The target is a DUF2218 domain-containing protein from Photobacterium.

Target sequence: MAKVHISQLHHTFQRALTDMVAGEAIEARTFKKDRGIVVLKQDVDYFIFKQFGFDNKTLTFDSVGLLKQLKKAIAKEFPRSNMAWIVHFEGVTLIETLSADHSPQPSLF

Starting nanobody sequence, numbered sequentially along the chain: QLQLVESGGGLVQAGGSMRLSCAASRNIGDSRVGWHRQAPGKQRELVAKITSEGEIYADSVKGRFTISRDNTKNTVYLQMNSLKVEDTAVYYCAASSEDDPGLYWGQGTQVTVSS

Folding the sequences together gives this model.
Amino acid sequence: MAKVHISQLHHTFQRALTDMVAGEAIEARTFKKDRGIVVLKQDVDYFIFKQFGFDNKTLTFDSVGLLKQLKKAIAKEFPRSNMAWIVHFEGVTLIETLSADHSPQPSLF
Amino acid sequence: QLQLVESGGGLVQAGGSMRLSCAASRNIGDSRVGWHRQAPGKQRELVAKITSEGEIYADSVKGRFTISRDNTKNTVYLQMNSLKVEDTAVYYCAASSEDDPGLYWGQGTQVTVSS
């Protein structure tokens, strides 16, 4: 678990999208961990996106659409935040296992 | 609102060919359009994608499947050759655009490859 300044959060996601493999996910949460964004790479250029907090939605994107959505979602869920908690996951098959309001689930595999 | 309708699925023998069609309700010339598939008990996966920059194929279908677009008919095609039993799945058309970046999905069409 790491902290990233909000001004770097979109760039952090952008770099991660180029490096991710299928089954990898990246999560950003507010300090209280009550709002956040999860991105799971499902396959080549195919991502599942989950937003929770002020808005609650799960959507699918390619990388181009996802980067546009991330800009809007960061502004919505982190309007007064200075920092975000960043967590990376591997071997994820279901994005729902990452949407809990606490620390990442241990992998059962 | 963009609507996508898949057709062309059905039963085919292994080694056979089939062509799927995805008809769009409006012009999709600059849209990013792809085919995904989902087999029973598996997650939905990308099969092929066509954009203004080119085409992307899953490794499992390269050399066997070809995606193409006919903008005069607002239709995207998936030509599937040398079909294998493991190609059996529901095939979904998906599209996104500059105005609406999320993926829009069709209803799906079943492809069943028998040995």

Every structure and binding outcome described here is a computational prediction, not a measurement.

Trial 1 applies R32G/S96N/P101Y to the starting design, the first template. Binder Arg32 forms a salt bridge with target Asp62 and touches target Val64, binder Ser96 hydrogen-bonds to the same aspartate, and binder Pro101 rests on target Phe61 and Gly65. For predicted binding, the combination is very harmful. The variant has no reliably modelled pose, so the loss of the arginine's charge is only one possible cause.

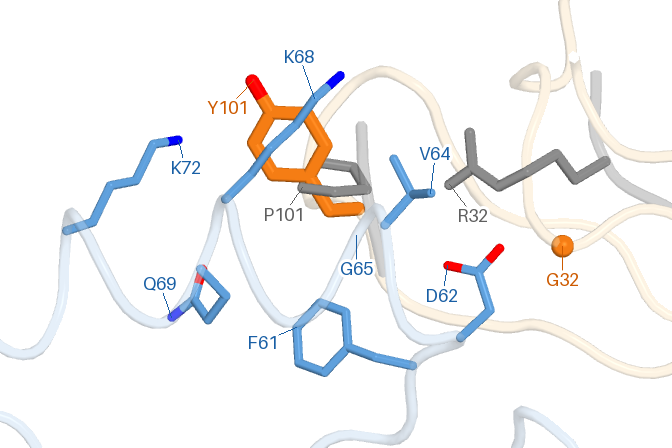
P101Y and R32G near target Phe61, Asp62, Val64 and Gly65, with old side chains in gray, new ones in orange and target residues in blue. Here and below, any dashes link polar atoms that lie close in one sampled model; a bond that most other predictions lack is treated as absent in the text.

Trial 2, R32Y/S96H/P101L, again replaces two partners of target Asp62 and the proline lying against target Phe61. It yields a binder expected to grip far less firmly than the template. No dependable complex emerges. Tyrosine cannot replace arginine in a salt bridge, although any of the three changes may contribute.

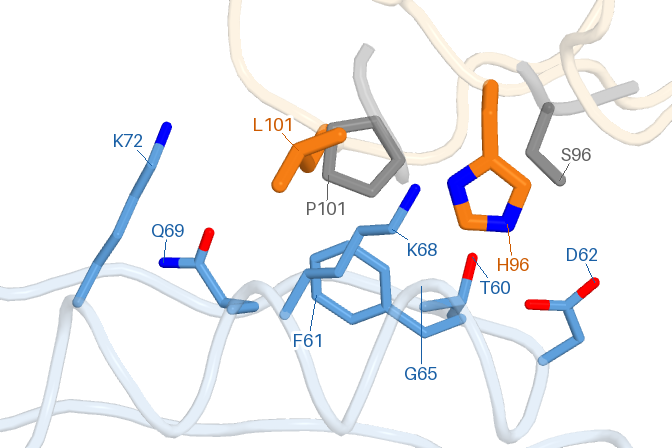
P101L and S96H beside target Thr60, Phe61, Asp62 and Gly65.

Trial 3, R32N/P101N/L103S, alters the same arginine and proline along with binder Leu103. This CDR3 residue contacts target Tyr46, Thr60 and Phe61, and shares a backbone hydrogen bond with that threonine. The variant greatly reduces modelled binding. Its placement is uncertain, but small polar side chains plausibly cover the target's aromatic rings less well than proline and leucine do.

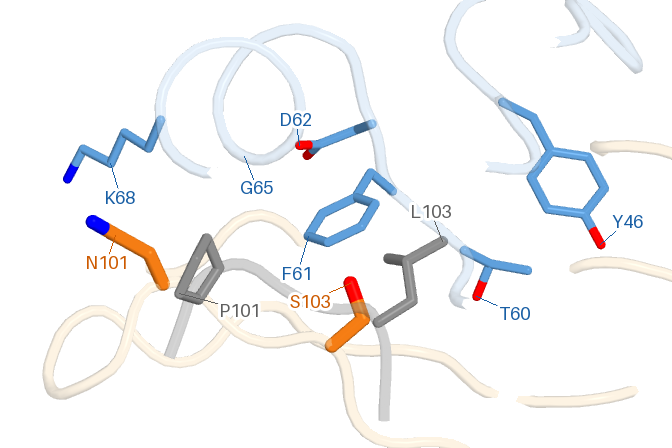
L103S and P101N, with the variant superposed on the template's pose, near target Tyr46, Thr60, Phe61 and Gly65.

Trial 4 makes the single change G102I in CDR3, where the glycine only grazes target Thr60 and Phe61. Predicted binding moves upward, and the variant becomes the template. Binder Ile102 lies against target Leu59 and Phe61, while binder Leu103 gains a hydrogen bond from its backbone to target Thr60 and loses contact with target Tyr46. The likely benefit is that a side chain now covers surface that glycine leaves open.

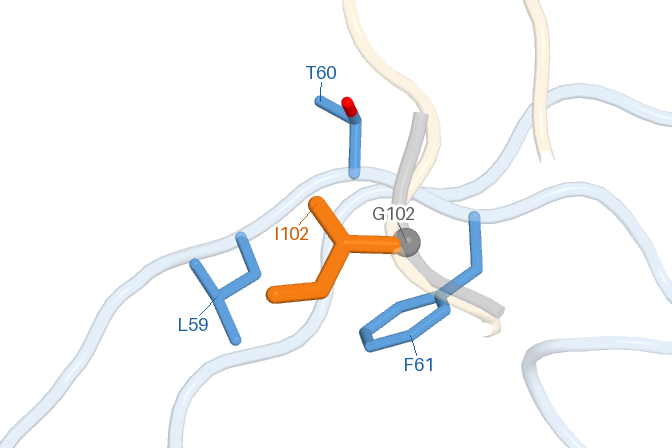
G102I next to target Leu59, Thr60 and Phe61.

Trial 5, R32Q/L103I, replaces the CDR1 arginine paired with target Asp62 and the leucine set against target Thr60 and Phe61. The pair is strongly detrimental to computed binding, and no trustworthy pose results. Both changes look mild, but glutamine lacks the positive charge, and isoleucine branches close to a backbone that hydrogen-bonds to the target. Either could be responsible.

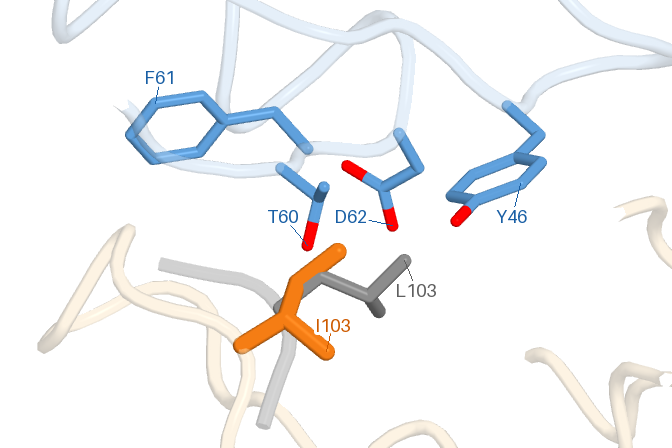
L103I with target Tyr46, Thr60, Phe61 and Asp62.

Trial 6 tests K49H/E98F/L103N. Binder Lys49, in CDR2, forms salt bridges with target Asp45 and Asp62, binder Glu98 pairs with target Lys68, and binder Leu103 meets target Thr60 and Phe61. The resulting binder is predicted to hold the target much more weakly than the template does. It cannot be placed with confidence, perhaps because charge pairing and nonpolar packing are disturbed together.

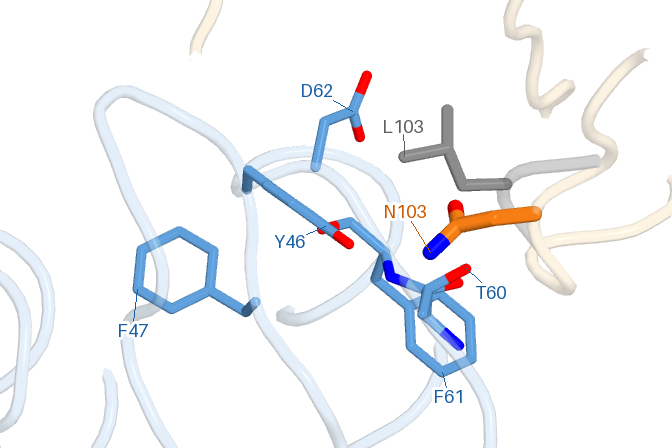
L103N, with the variant overlaid on the template's pose, among target Tyr46, Thr60 and Phe61.

Trial 7, R32L/P101E/L103A, exchanges the arginine at target Asp62 and two CDR3 residues that touch target Phe61. Its effect is to cut expected binding sharply, with no well-defined pose. A cationic partner disappears, an acid is added near an already acidic surface, and alanine offers little packing, so several explanations remain open.

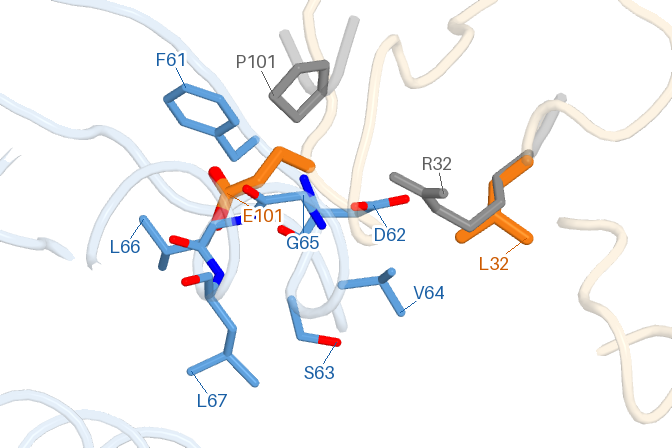
R32L and P101E, with the variant placed on the template's pose, near target Phe61, Asp62, Val64 and Gly65.

Trial 8, K49Q/L103Q, puts glutamine in place of both the lysine bridging target Asp45 and Asp62 and the leucine beside target Phe61. The predicted direction for binding is steeply downward. The binding geometry is again unresolved. Glutamine supplies neither lysine's charge nor leucine's nonpolar tip, and the trial does not separate these losses.

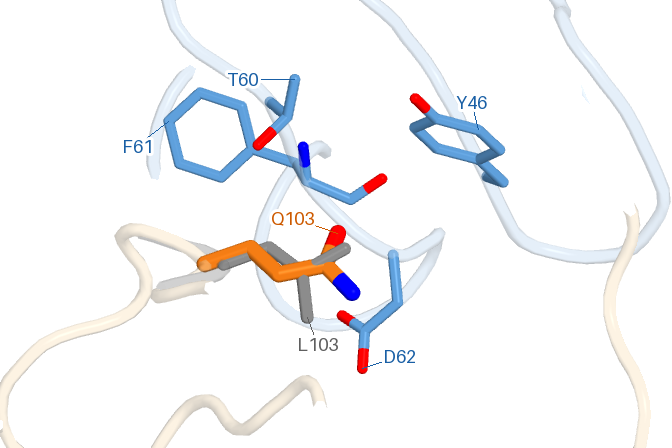
L103Q, with the variant superposed on the template's pose, beside target Tyr46, Thr60 and Phe61.

Trial 9 introduces I56Y/E98D/P101F. Binder Ile56, in CDR2, has no persistent target contact, binder Glu98 holds target Lys68 through a salt bridge and a backbone hydrogen bond, and binder Pro101 sits on target Phe61 and Gly65. For modelled binding the set is beneficial, and all three changes join G102I in the template. Binder Tyr56 reaches target Val44, and binder Phe101 leans on Gly65 and Lys68 of the target helix. Binder Asp98 has no stable partner, and the hydrogen bond from binder Ser96 to target Asp62 is lost. The new aromatic packing may outweigh these polar losses, but no single change can be credited.

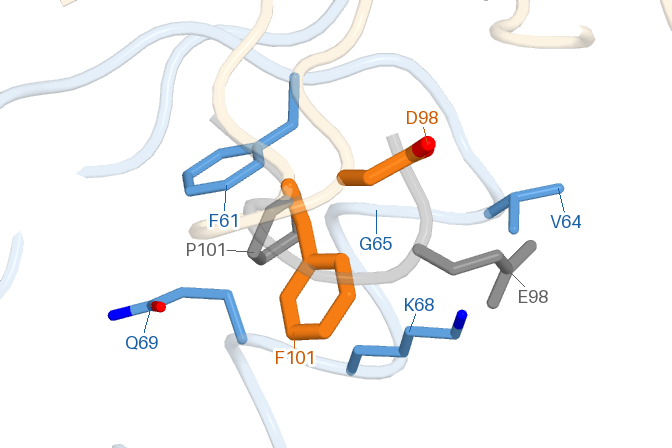
P101F and E98D alongside target Phe61, Gly65 and Lys68.

Trial 10, K49R/F101L, changes the lysine shared by target Asp45 and Asp62 and the phenylalanine on the target helix. It gives a binder whose computed grip is far looser than the template's. Binder Arg49 keeps only the salt bridge to target Asp45, while binder Leu101 touches target Phe61, Gly65, Lys68 and Gln69. In the binder framework, Arg44 leaves target Tyr46 and Trp105 picks up target Phe109. Charge alone may not suffice at position 49 if the side chain engages only one aspartate, although F101L could share the blame.

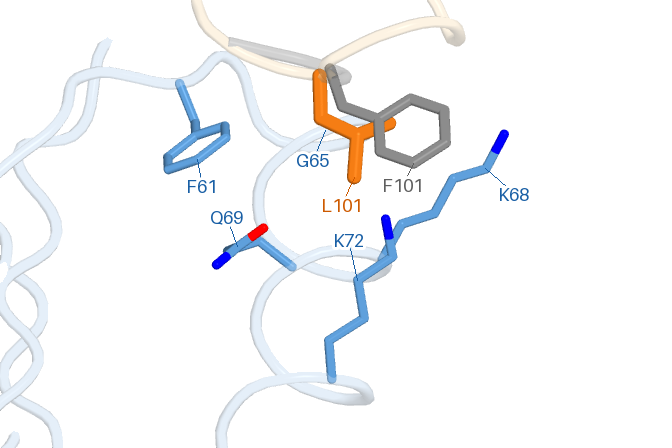
F101L facing target Phe61, Gly65, Lys68 and Gln69.

Trial 11 makes I102N, at the isoleucine that covers target Leu59 and Phe61. This does essentially nothing to predicted binding, and the template keeps Ile102. The asparagine touches the same two residues, binder Phe101 gains contact with target Lys72, and binder Leu103 loses its added hydrogen bond to target Thr60. Occupying this site apparently matters more than being hydrophobic.

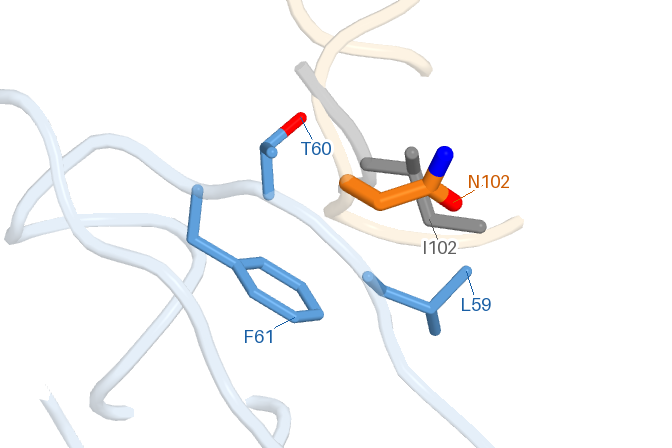
I102N beside target Leu59, Thr60 and Phe61.

Trial 12, F101P/I102H, restores proline where phenylalanine meets target Gly65 and Lys68, and replaces the isoleucine on target Leu59 and Phe61. Expected binding shifts upward, and both changes are carried forward. Binder Pro101 returns to target Phe61 and Gly65, and binder His102 retains the isoleucine's partners. Binder Ser96 regains target Asp62, and binder Leu103 regains target Tyr46 while giving up its added bond to target Thr60. Binder Glu45 also comes near the like-charged target Asp43. The two changes may together seat CDR3 better, but their separate effects are unknown.

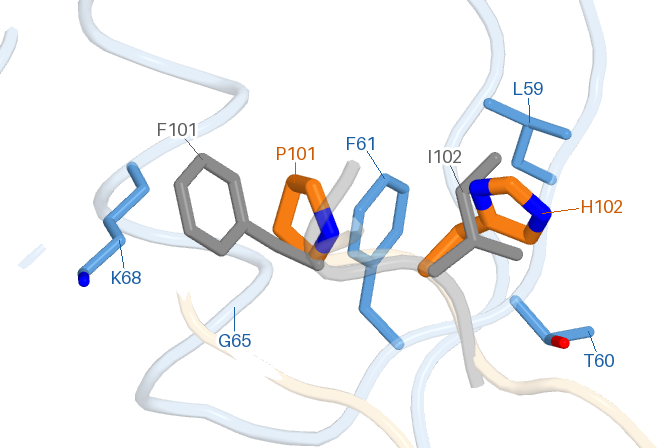
I102H and F101P with target Leu59, Phe61, Gly65 and Lys68.

Trial 13, R32N/P101G, shortens the arginine that contacts target Asp62 and Val64 and removes the proline ring from target Phe61 and Gly65. For binding, the pair is predicted to be highly damaging. Binder Asn32 offers target Asp62 only a hydrogen bond, binder Gly101 hardly reaches the proline's partners, and binder Leu103 slips off target Tyr46. Weaker electrostatic attraction and a more flexible, less well packed loop are both plausible causes.

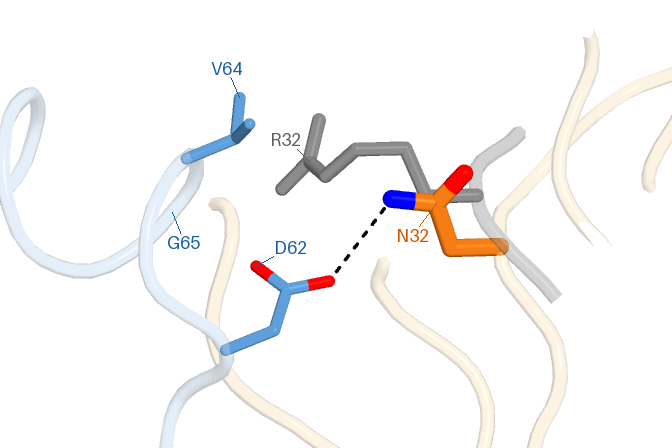
R32N near target Asp62, Val64 and Gly65.

Trial 14 tests Y56L/D98Q. Binder Tyr56 rests on target Val44, and in the current template binder Asp98 forms a salt bridge with target Lys68. The variant is modelled to grip less firmly than the template. Binder Leu56 only skims target Val44 and Asp45, binder Gln98 makes no lasting contact, and binder Ser96 loses its bond to target Asp62. The decline may reflect leucine's shorter reach, the missing negative charge, or both.

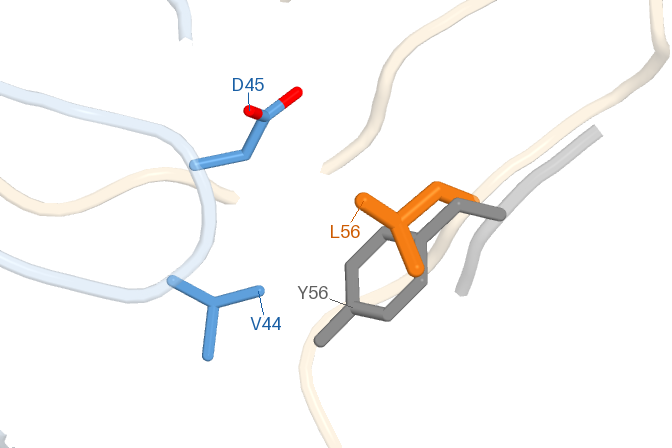
Y56L next to target Val44 and Asp45.

Trial 15, R32L/D98L/H102V, places aliphatic residues at the salt bridges to target Asp62 and Lys68 and at the histidine on target Leu59 and Phe61. These changes lower computed binding by a wide margin, and the binder adopts a different pose. Its Leu32 meets target Tyr46, Phe61 and Asp62 and makes a backbone hydrogen bond to target Thr60. Its Leu98 moves to target Thr58 and Leu59, and its Val102 just brushes target Gln42. The lost charge pairs may help to set the template's orientation.

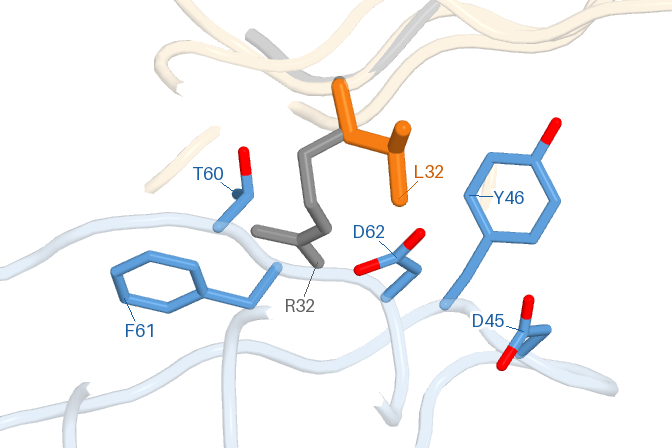
R32L, with the template overlaid on the new pose, among target Tyr46, Thr60, Phe61 and Asp62.

Trial 16, K49Y, changes only the lysine that bridges target Asp45 and Asp62. Predicted binding turns sharply downward. Binder Tyr49 makes only marginal contact with target Asp45. Binder Arg32 gains a salt bridge to that aspartate but leaves target Val64, and binder Ser96 loses target Asp62. A new hydrogen bond from binder Gln43 to the backbone of target Thr93 does not compensate, nor does the separation of binder Glu45 from target Asp43. As in the other trials at this position, the result suggests a need for a cation that reaches both aspartates.

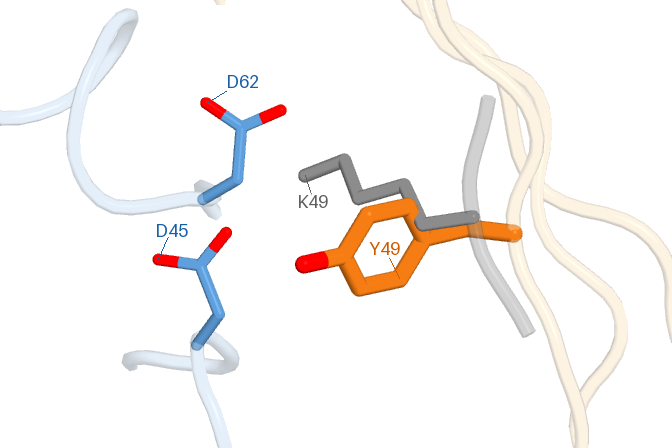
K49Y with target Asp45 and Asp62.

The best design overall is the template from trial 12. It carries I56Y/E98D/G102H relative to the start, is predicted to bind far better, and has a confidently modelled interface.

Final sequence: QLQLVESGGGLVQAGGSMRLSCAASRNIGDSRVGWHRQAPGKQRELVAKITSEGEYYADSVKGRFTISRDNTKNTVYLQMNSLKVEDTAVYYCAASSDDDPHLYWGQGTQVTVSS

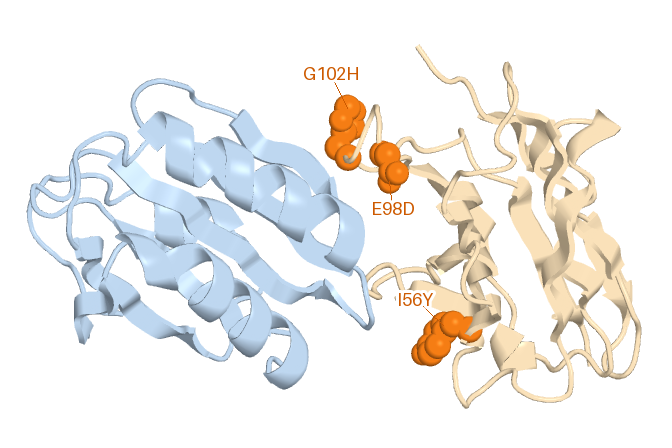
The whole final complex, with the target in pale blue, the binder in pale orange and the side chains that differ from the start as orange spheres.

The predictions favor a binder that meets target Asp45 and Asp62 with positive charge. Binder Lys49 bridges both, while binder Arg32 and Ser96 add a salt bridge and a hydrogen bond to the latter. Only the lysine is tested alone, but every variant lacking the arginine also fares much worse.

The target's aromatic residues appear to call for close packing. Binder Pro101 and Leu103 cover target Phe61, with the leucine's backbone bonded to the target strand at Thr60, and framework His36, Arg44 and Trp105 of the binder gather at target Tyr46. Binder position 102 benefits from a side chain that reaches target Leu59 and Phe61, as isoleucine, asparagine and histidine all do. Combined changes give more tentative support to a tyrosine at binder position 56, against target Val44, and an acid at binder position 98, near target Lys68.

The predictions argue against replacing binder Lys49, even with arginine, and against leaving glycine at position 102. They also disfavor combinations that neutralize binder Arg32 or replace binder Leu103. At binder position 101, proline is the safest choice, with phenylalanine the only alternative seen in an improved variant.